Scientist: The target is a glutaredoxin domain-containing protein from Perkinsus: MSLFPSDTDDEMKALKGASLDEVITARDCVIFSTPACGWCIKAKRFLTEDLMVRCNFYSLHDSPLLARDLINKTGMRTVPNIYIKGRHVGGYDELQKIYRKCRSGDPVDTDQPICDFMARGHDAVLKASE

The binder is a nanobody that starts as: DVQLVESGGGVVQPGGSLRLSCVASGYTSSIAIMGWYRQAPGKEREKVAHINHLGWAQYADSAKGRFTISRDESKNTVYLQMNSLRPEDTAAYYCRAIDRRTRRSYWGQGTLVTVSS

Modelled complex:
């Protein structure tokens, strides 16, 4: 059982056995985590509660082959390990750096899809609530 | 319930400036977004700017470079600094707040801005 629940248990089951690339592209926001990861909790709250966007969470503890493939692909052994719109963000610190540049109006061009995603939750609420 | 009270509207010549204020009161602890909308006579209400509780401001194209939205978290107050005003900015300006928990939208009664020579 994952310490970070996904959107649904059925959605988690449907992705079991998927390749790393399939997991990364299944949703616009994917966070690889482990049980009791404090920075993973901070990343989850920032994205889903503060920015109101939807992310899938996968426990690497439950998927050793996926964990191996993730390290091979990214060179990164730590969590959270974050992908947005199929692009590798990195960990919590990298997420915050990108957010600050989005907020200041000066993102690197290749980060613009990440900025668009991070604005999506509030944009949707603004449109839907009236 | 959340109540919003706007102030700062008035009559100004083209090229002038105004600062609008909106004070939120009531149950404000989960307000995630505050913003300014405007409605000119005979037109639909349109967003001018919004700011989230983390300080990220976003603007309509018509406002970029001339208007600045800011938020005072300690007072649950949002401001719209309007510079280089034009006659087409003439409208009733409305403050909006959105509760992130309930997704409810609250509106003020509006403040009138008139830009005329």
């Amino acid at each position: 059982m994952s310490l970070f629940p996904s959107d649904t248990d059925d959605e988690m089951k449907a992705l079991k056995g998927a390749s790393l690339d399939e997991v990364i592209t299944a949703r616009d926001c994917v966070i690889f985590s482990t049980p009791a990861c404090g920075w993973c909790i901070k990343a989850k709250r920032f994205l889903t509660e503060d920015l109101m966007v939807r992310c899938n969470f996968y426990s690497l503890h439950d998927s050793p082959l996926l964990a191996r493939d993730l390290i091979n692909k990214t060179g990164m052994r730590t969590v959270p390990n974050i992908y947005i719109k199929g692009r590798h963000v990195g960990g919590y610190d990298e997420l915050q750096k990108i957010y600050r540049k989005c907020r200041s109006g000066d993102p690197v061009d290749t980060d613009q899809p990440i900025c668009d995603f991070m604005a999506r939750g509030h944009d949707a609420v603004l449109k839907a609530s009236e | 319930d959340v109540q919003l009270v706007e102030s700062g509207g008035g009559v100004v010549q083209p090229g002038g400036s105004l600062r609008l204020s909106c004070v939120a009161s009531g149950y404000t602890s989960s307000i995630a977004i505050m913003g300014w909308y405007r409605q000119a006579p005979g037109k639909e209400r349109e967003k001018v700017a919004h700011i989230n509780h983390l300080g990220w401001a976003q603007y309509a194209d018509s406002a970029k470079g001339r208007f600045t939205i800011s938020r005072d978290e300690s007072k649950n107050t949002v401001y719209l600094q309007m510079n280089s005003l034009r006659p087409e900015d003439t409208a009733a300006y409305y403050c909006r707040a959105i509760d992130r928990r309930t997704r409810r939208s609250y509106w003020g009664q509006g403040t009138l801005v008139t830009v005329s020579s």

How does it sit?

Colleague: All structures and binding effects here are computed predictions, not measurements. In the binder's CDR2 loop, Trp56 lies against target Tyr99, Cys102, Arg103, Cys115, Met118 and Ala119. In CDR3, Arg100 forms a salt bridge with target Asp50, while several binder residues gather around target Leu126. Each step edits the parent, the best design so far.

Scientist: What about Ala32→Gly, Ile33→His, Trp56→Leu and Arg96→Phe in the binder?

Colleague: Trp56 holds that broad patch, Ala32 grazes target His122, Ile33 touches His122 and Leu126, and Arg96 hydrogen-bonds to Leu126's backbone. Predicted affinity decreases sharply. No reliable pose emerges, and the four edits cannot be separated.

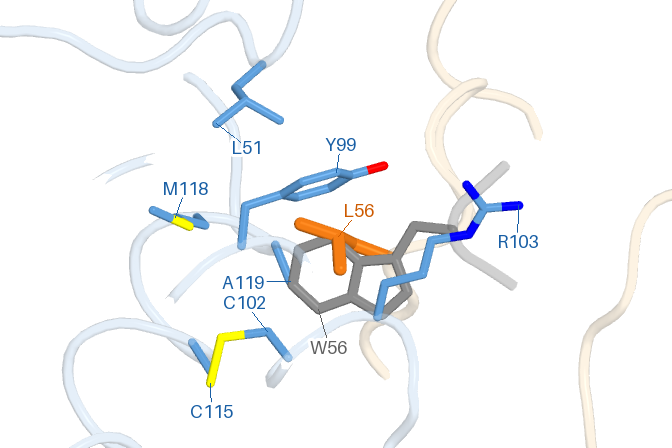
Trp56→Leu, with the old side chain gray, the new one orange, and target residues including Tyr99 and Met118 blue. In every panel, a dashed line is a polar contact in that particular model; only those that persist from model to model count as bonds in the text.

Scientist: And Arg96→Tyr alone, at that contact with target Leu126?

Colleague: It is expected to help, and becomes the parent. The pose shifts: Tyr96 rests on target Ala124, and binder Ala32 and Ile33 reach target Met52. An aromatic ring may suit this nonpolar stretch better than a charge.

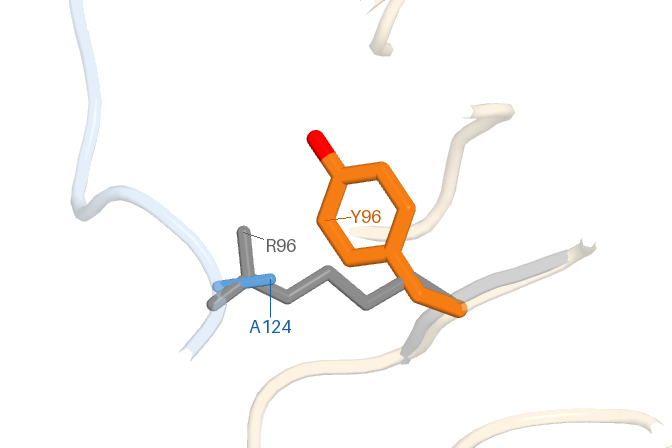
Arg96→Tyr by target Ala124, with the old binder laid onto the new pose.

Scientist: Gln58→Leu with Tyr96→Arg?

Colleague: Gln58 touches target Ala119, and Tyr96 touches Ala124. Predicted binding is reduced. Leu58 keeps its contact, but Arg96 only brushes target Leu126 and Glu130 in a shifted pose. Losing the ring probably contributes, given the previous step.

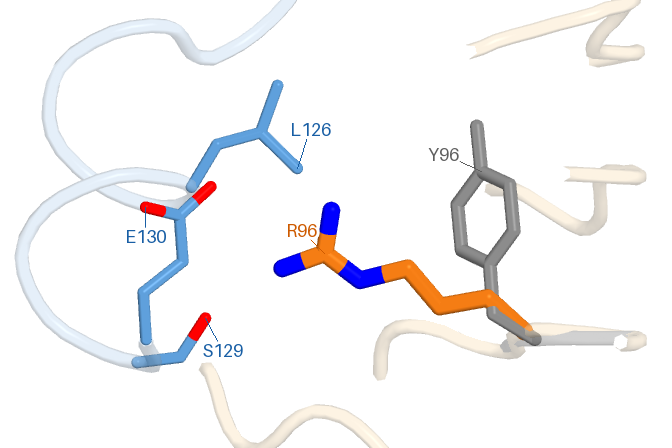
Tyr96→Arg near target Leu126 and Glu130, with the old binder laid onto the new pose.

Scientist: What do Gly55→Gln and Arg100→Phe do?

Colleague: Gly55 grazes target Arg103, while Arg100 lies against target Glu49 and pairs with Asp50. The predicted effect is strongly negative, leaving no dependable pose. Lost charge pairing or crowding at position 55 could be responsible.

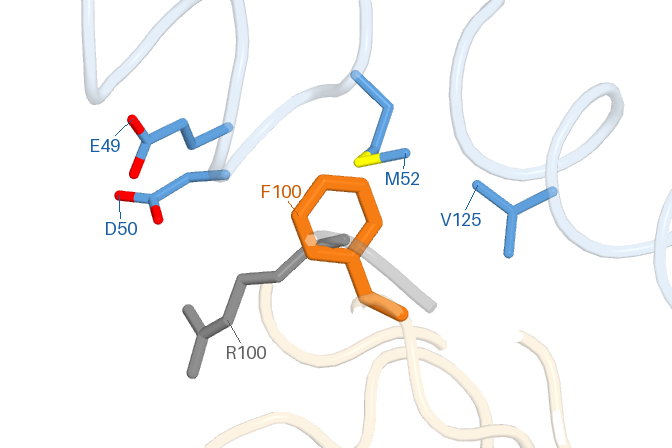
Arg100→Phe near target Glu49 and Asp50.

Scientist: Ile33→Thr with Asn52→Gly?

Colleague: Ile33 contacts target Met52 and Gly121, and Asn52 skims target Asp50 and Leu51. The pair is expected to hurt. Thr33 moves to target His122, Gly52 has no steady partner, and binder His53 loses its hydrogen bond to target Asp50. Smaller side chains may support the loops less well.

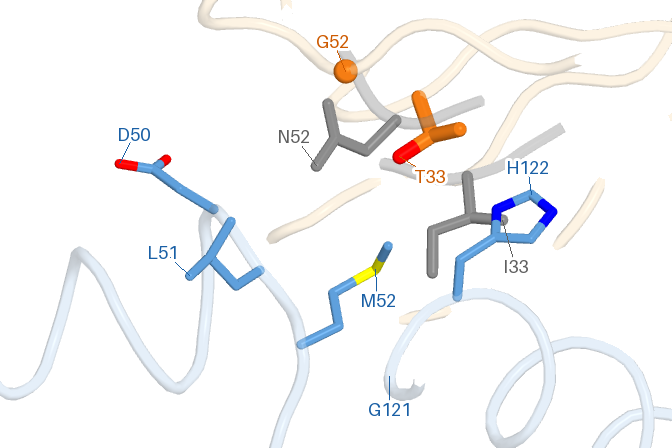
Ile33→Thr and Asn52→Gly near target Asp50, Met52 and His122.

Scientist: How about Trp56→Tyr?

Colleague: Trp56 now touches target Leu51, Tyr99, Cys102, Arg103, Met118 and Ala119. Predicted binding is greatly reduced, and the pose becomes uncertain. Tyrosine is aromatic too, but its smaller, more polar side chain probably cannot fill the same space.

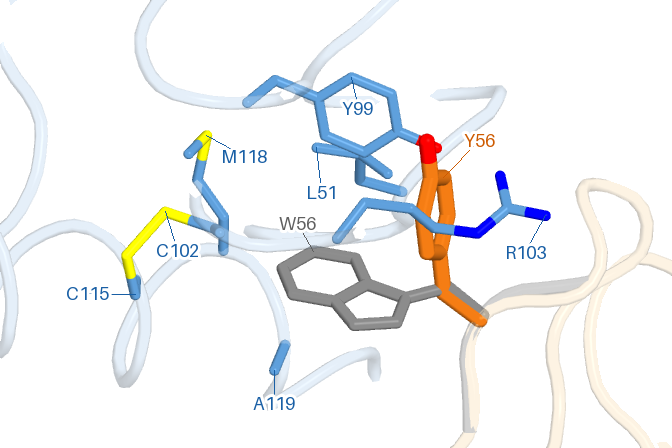
Trp56→Tyr near target Tyr99 and Met118, with the variant laid onto the earlier design's pose.

Scientist: Gln58→Arg, where the binder meets target Ala119?

Colleague: Predicted affinity decreases. Arg58 still touches Ala119, and the shifted pose adds packing on target Leu126, so the contacts don't explain the loss. A charge may be poorly suited beside alanine's methyl group.

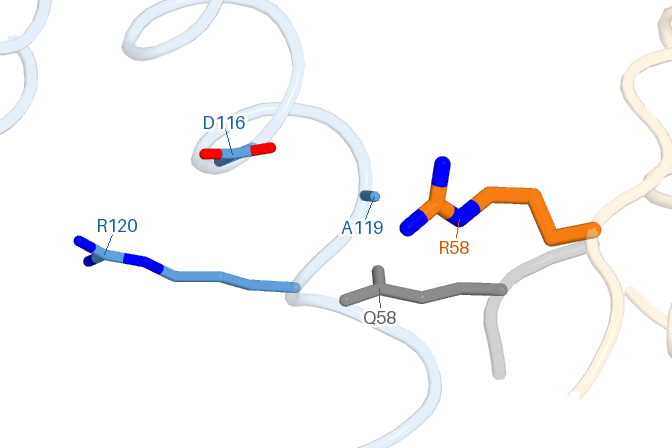
Gln58→Arg near target Asp116, Ala119 and Arg120.

Scientist: What of Ile33→Val and Leu54→Lys?

Colleague: Ile33 sits on target Met52 and Gly121. Leu54 touches target Asp50, and its backbone hydrogen-bonds to target Arg103. This step is predicted to diminish binding. Val33 moves to target His122, while Lys54 keeps the backbone bond but forms no salt bridge with Asp50. Lost packing at either position could matter.

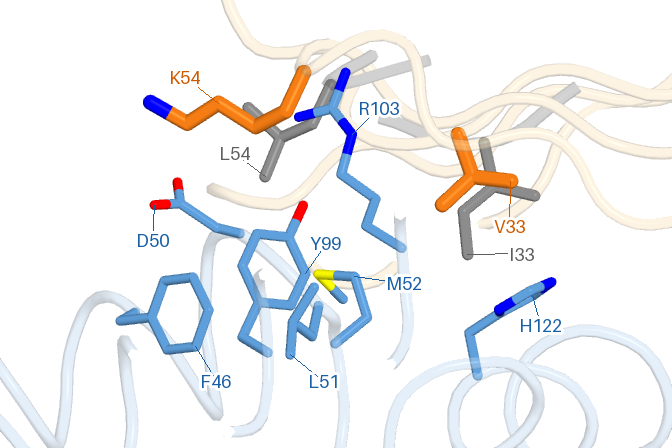
Leu54→Lys and Ile33→Val near target Asp50, Arg103 and His122.

Scientist: Ile33→Leu, Gly55→Lys, Arg100→Glu and Ser105→Tyr together?

Colleague: Ile33 touches target Met52 and Gly121, Gly55 grazes Arg103, Arg100 pairs with Asp50, and Ser105 meets Val125. These edits are expected to hurt badly, and no trustworthy pose remains. Glutamate facing target Glu49 and Asp50 suggests repulsion, though that edit isn't isolated.

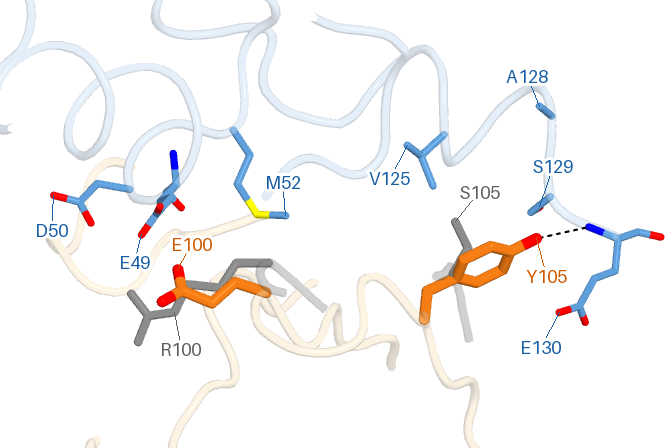
Ser105→Tyr and Arg100→Glu near target Glu49, Asp50 and Val125.

Scientist: And Leu54→Thr with Ile98→Gln?

Colleague: Leu54 contacts target Asp50 and Arg103, and Ile98 lies against target His122 and Ala124. Predicted affinity decreases steeply, with no settled pose. Both edits make a hydrophobic side chain polar, which may be costly to bury.

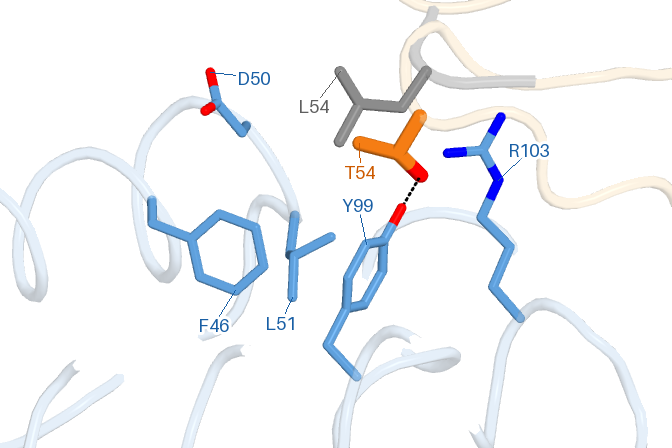
Leu54→Thr near target Phe46, Asp50 and Arg103.

Scientist: Ser30→Arg with Gln58→Ile?

Colleague: Ser30 has no stable target contact, and Gln58 touches target Ala119. Predicted binding is improved, and both edits join the parent. Ile58 stays on Ala119, Arg30 finds no steady partner, and binder Tyr96 and Ile98 gain target Leu126. A nonpolar neighbor may suit the alanine, but neither edit is tested alone.

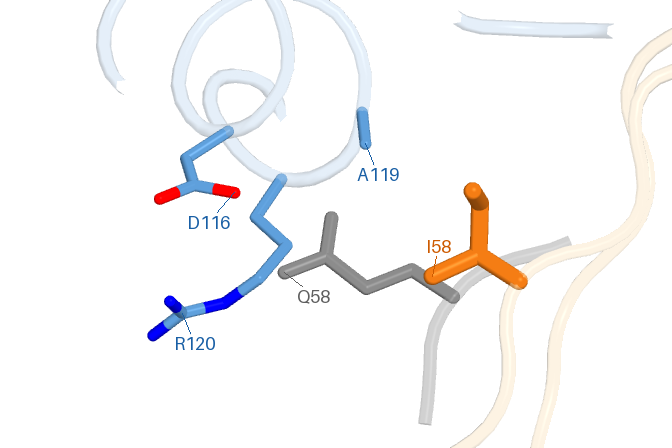
Gln58→Ile near target Asp116, Ala119 and Arg120.

Scientist: What does Trp56→Leu do by itself?

Colleague: Trp56 still spans target Tyr99, Cys102, Arg103, Met118 and Ala119. The edit is predicted to diminish binding severely, and the binder cannot be placed reliably. Hydrophobicity alone seems insufficient without tryptophan's broad, flat ring system.

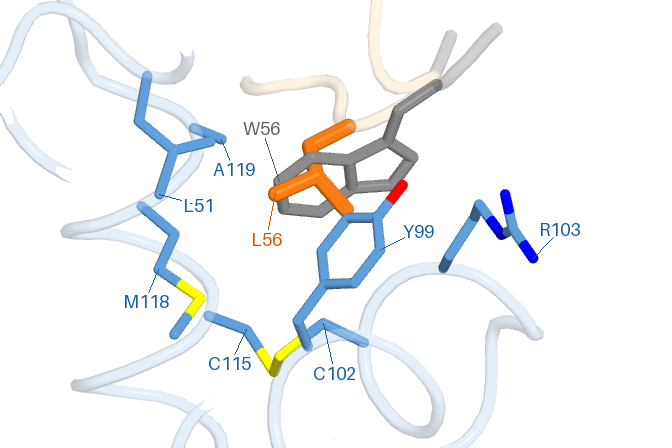
Trp56→Leu near target Tyr99, Cys102 and Met118.

Scientist: How about Asn52→Lys, Gly55→Ser, Ile98→Thr and Ser105→Tyr?

Colleague: Asn52 brushes target Asp50, Leu51 and Tyr99, and Gly55 grazes target Arg103. Ile98 touches target Met52, His122 and Leu126, and Ser105 hydrogen-bonds to target Ser129. The combination is predicted to boost binding, so all four carry forward.

In a shifted pose, Lys52 hydrogen-bonds to the backbones of target Leu51, Met118 and Arg120. Tyr105 bonds to target His122's backbone and rests against His122 and Leu126. Thr98 retains target Met52 and His122, while Ser55 has no lasting contact. The new hydrogen bonds may explain the gain, but this step cannot apportion credit.

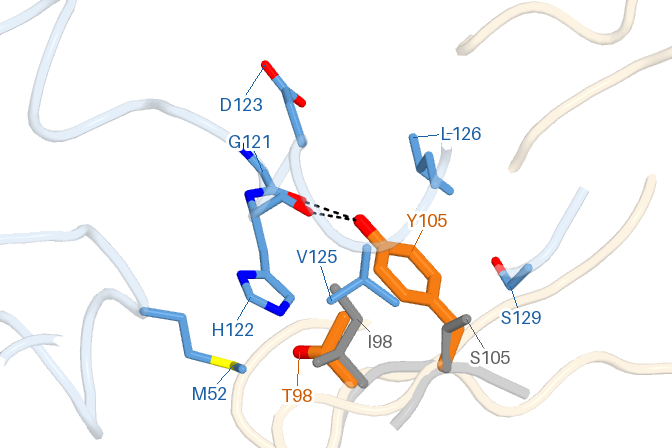
Ser105→Tyr and Ile98→Thr near target Met52, His122 and Leu126.

Scientist: What if those two backbone-bonding residues revert, with Lys52→Asn and Tyr105→Ser?

Colleague: The predicted effect is negative. The pose moves, Asn52 only skims target Asp50 and Leu51, and Ser105 touches target Ala124. Both lose their bonds to the target backbone, so either might account for it.

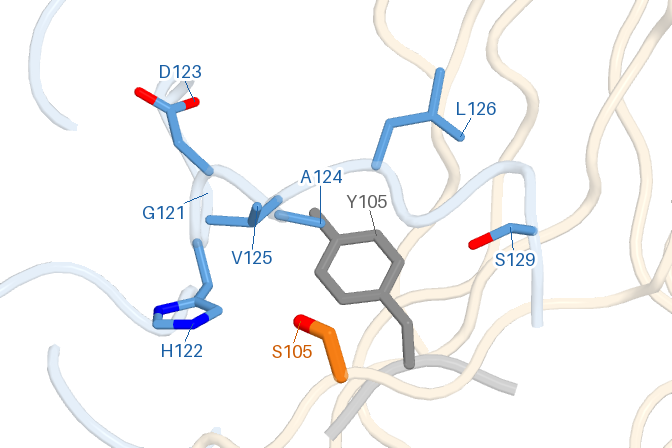
Tyr105→Ser near target His122, Ala124 and Leu126.

Scientist: Tyr105→Met, replacing the ring on target His122 and Leu126?

Colleague: Predicted binding is essentially unchanged, so the parent stays. Met105 lies against target His122 and Ala124 without the hydrogen bond, suggesting that bond is dispensable.

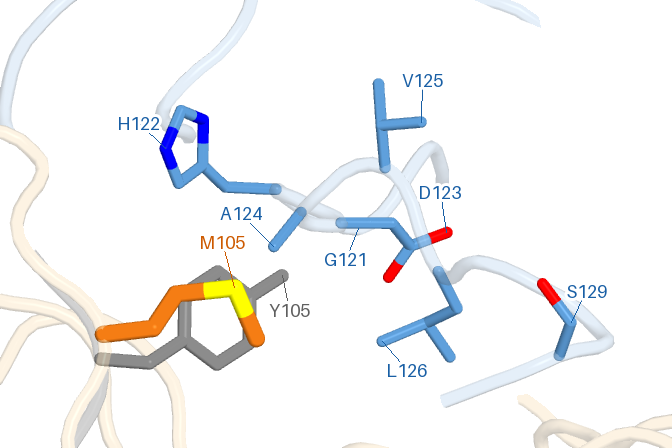
Tyr105→Met near target His122, Ala124 and Leu126.

Scientist: And Tyr105→Ser alone, at the same contacts?

Colleague: Predicted affinity stays about level, and the parent is kept. Ser105 hardly reaches target His122 and Ala124, so the ring seems to add little. The double reversion's loss therefore points to Lys52, whose long side chain can probably bring its amine to backbone carbonyls beyond asparagine's reach.

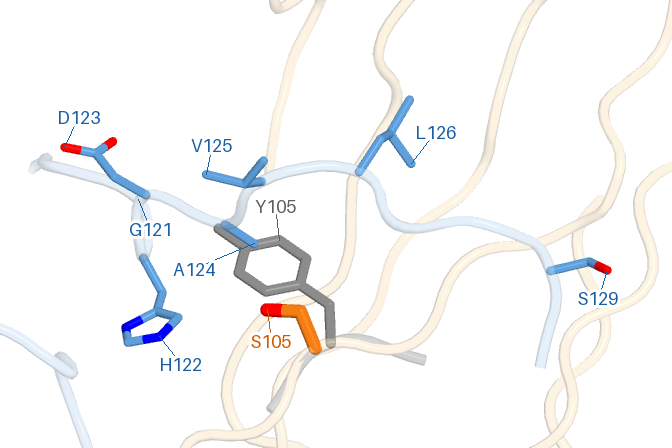
Tyr105→Ser near target His122, Ala124 and Leu126.

Scientist: Which design is best overall?

Colleague: The one carrying Ser30→Arg, Asn52→Lys, Gly55→Ser, Gln58→Ile, Arg96→Tyr, Ile98→Thr and Ser105→Tyr. Its predicted binding is greatly improved over the start, with a confidently modelled interface.

Its sequence is: DVQLVESGGGVVQPGGSLRLSCVASGYTSRIAIMGWYRQAPGKEREKVAHIKHLSWAIYADSAKGRFTISRDESKNTVYLQMNSLRPEDTAAYYCYATDRRTRRYYWGQGTLVTVSS

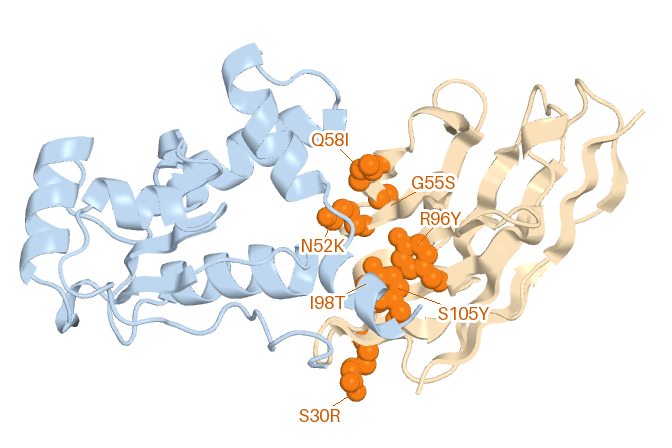
The final complex, with the target pale blue, the binder pale orange and side chains that differ from the start as orange spheres.

Scientist: What does this target want from a binder?

Colleague: The predictions most clearly favor tryptophan at binder position 56, against the target helices bearing Tyr99 and Met118, and lysine at 52, bridging the backbone of target Leu51, Met118 and Arg120. They prefer tyrosine to arginine at 96, although it is not among the final contacts.

Less certainly, because the evidence comes from combined edits, they favor Arg100 facing the target's acidic Glu49 and Asp50, Ile33 on target Met52, Leu54 beside target Arg103, and Ile58 on target Ala119. Binder position 105 tolerates tyrosine, methionine or serine. The predictions argue against shrinking Trp56 or putting arginine at 58, and probably against removing or reversing the positive charge at 100.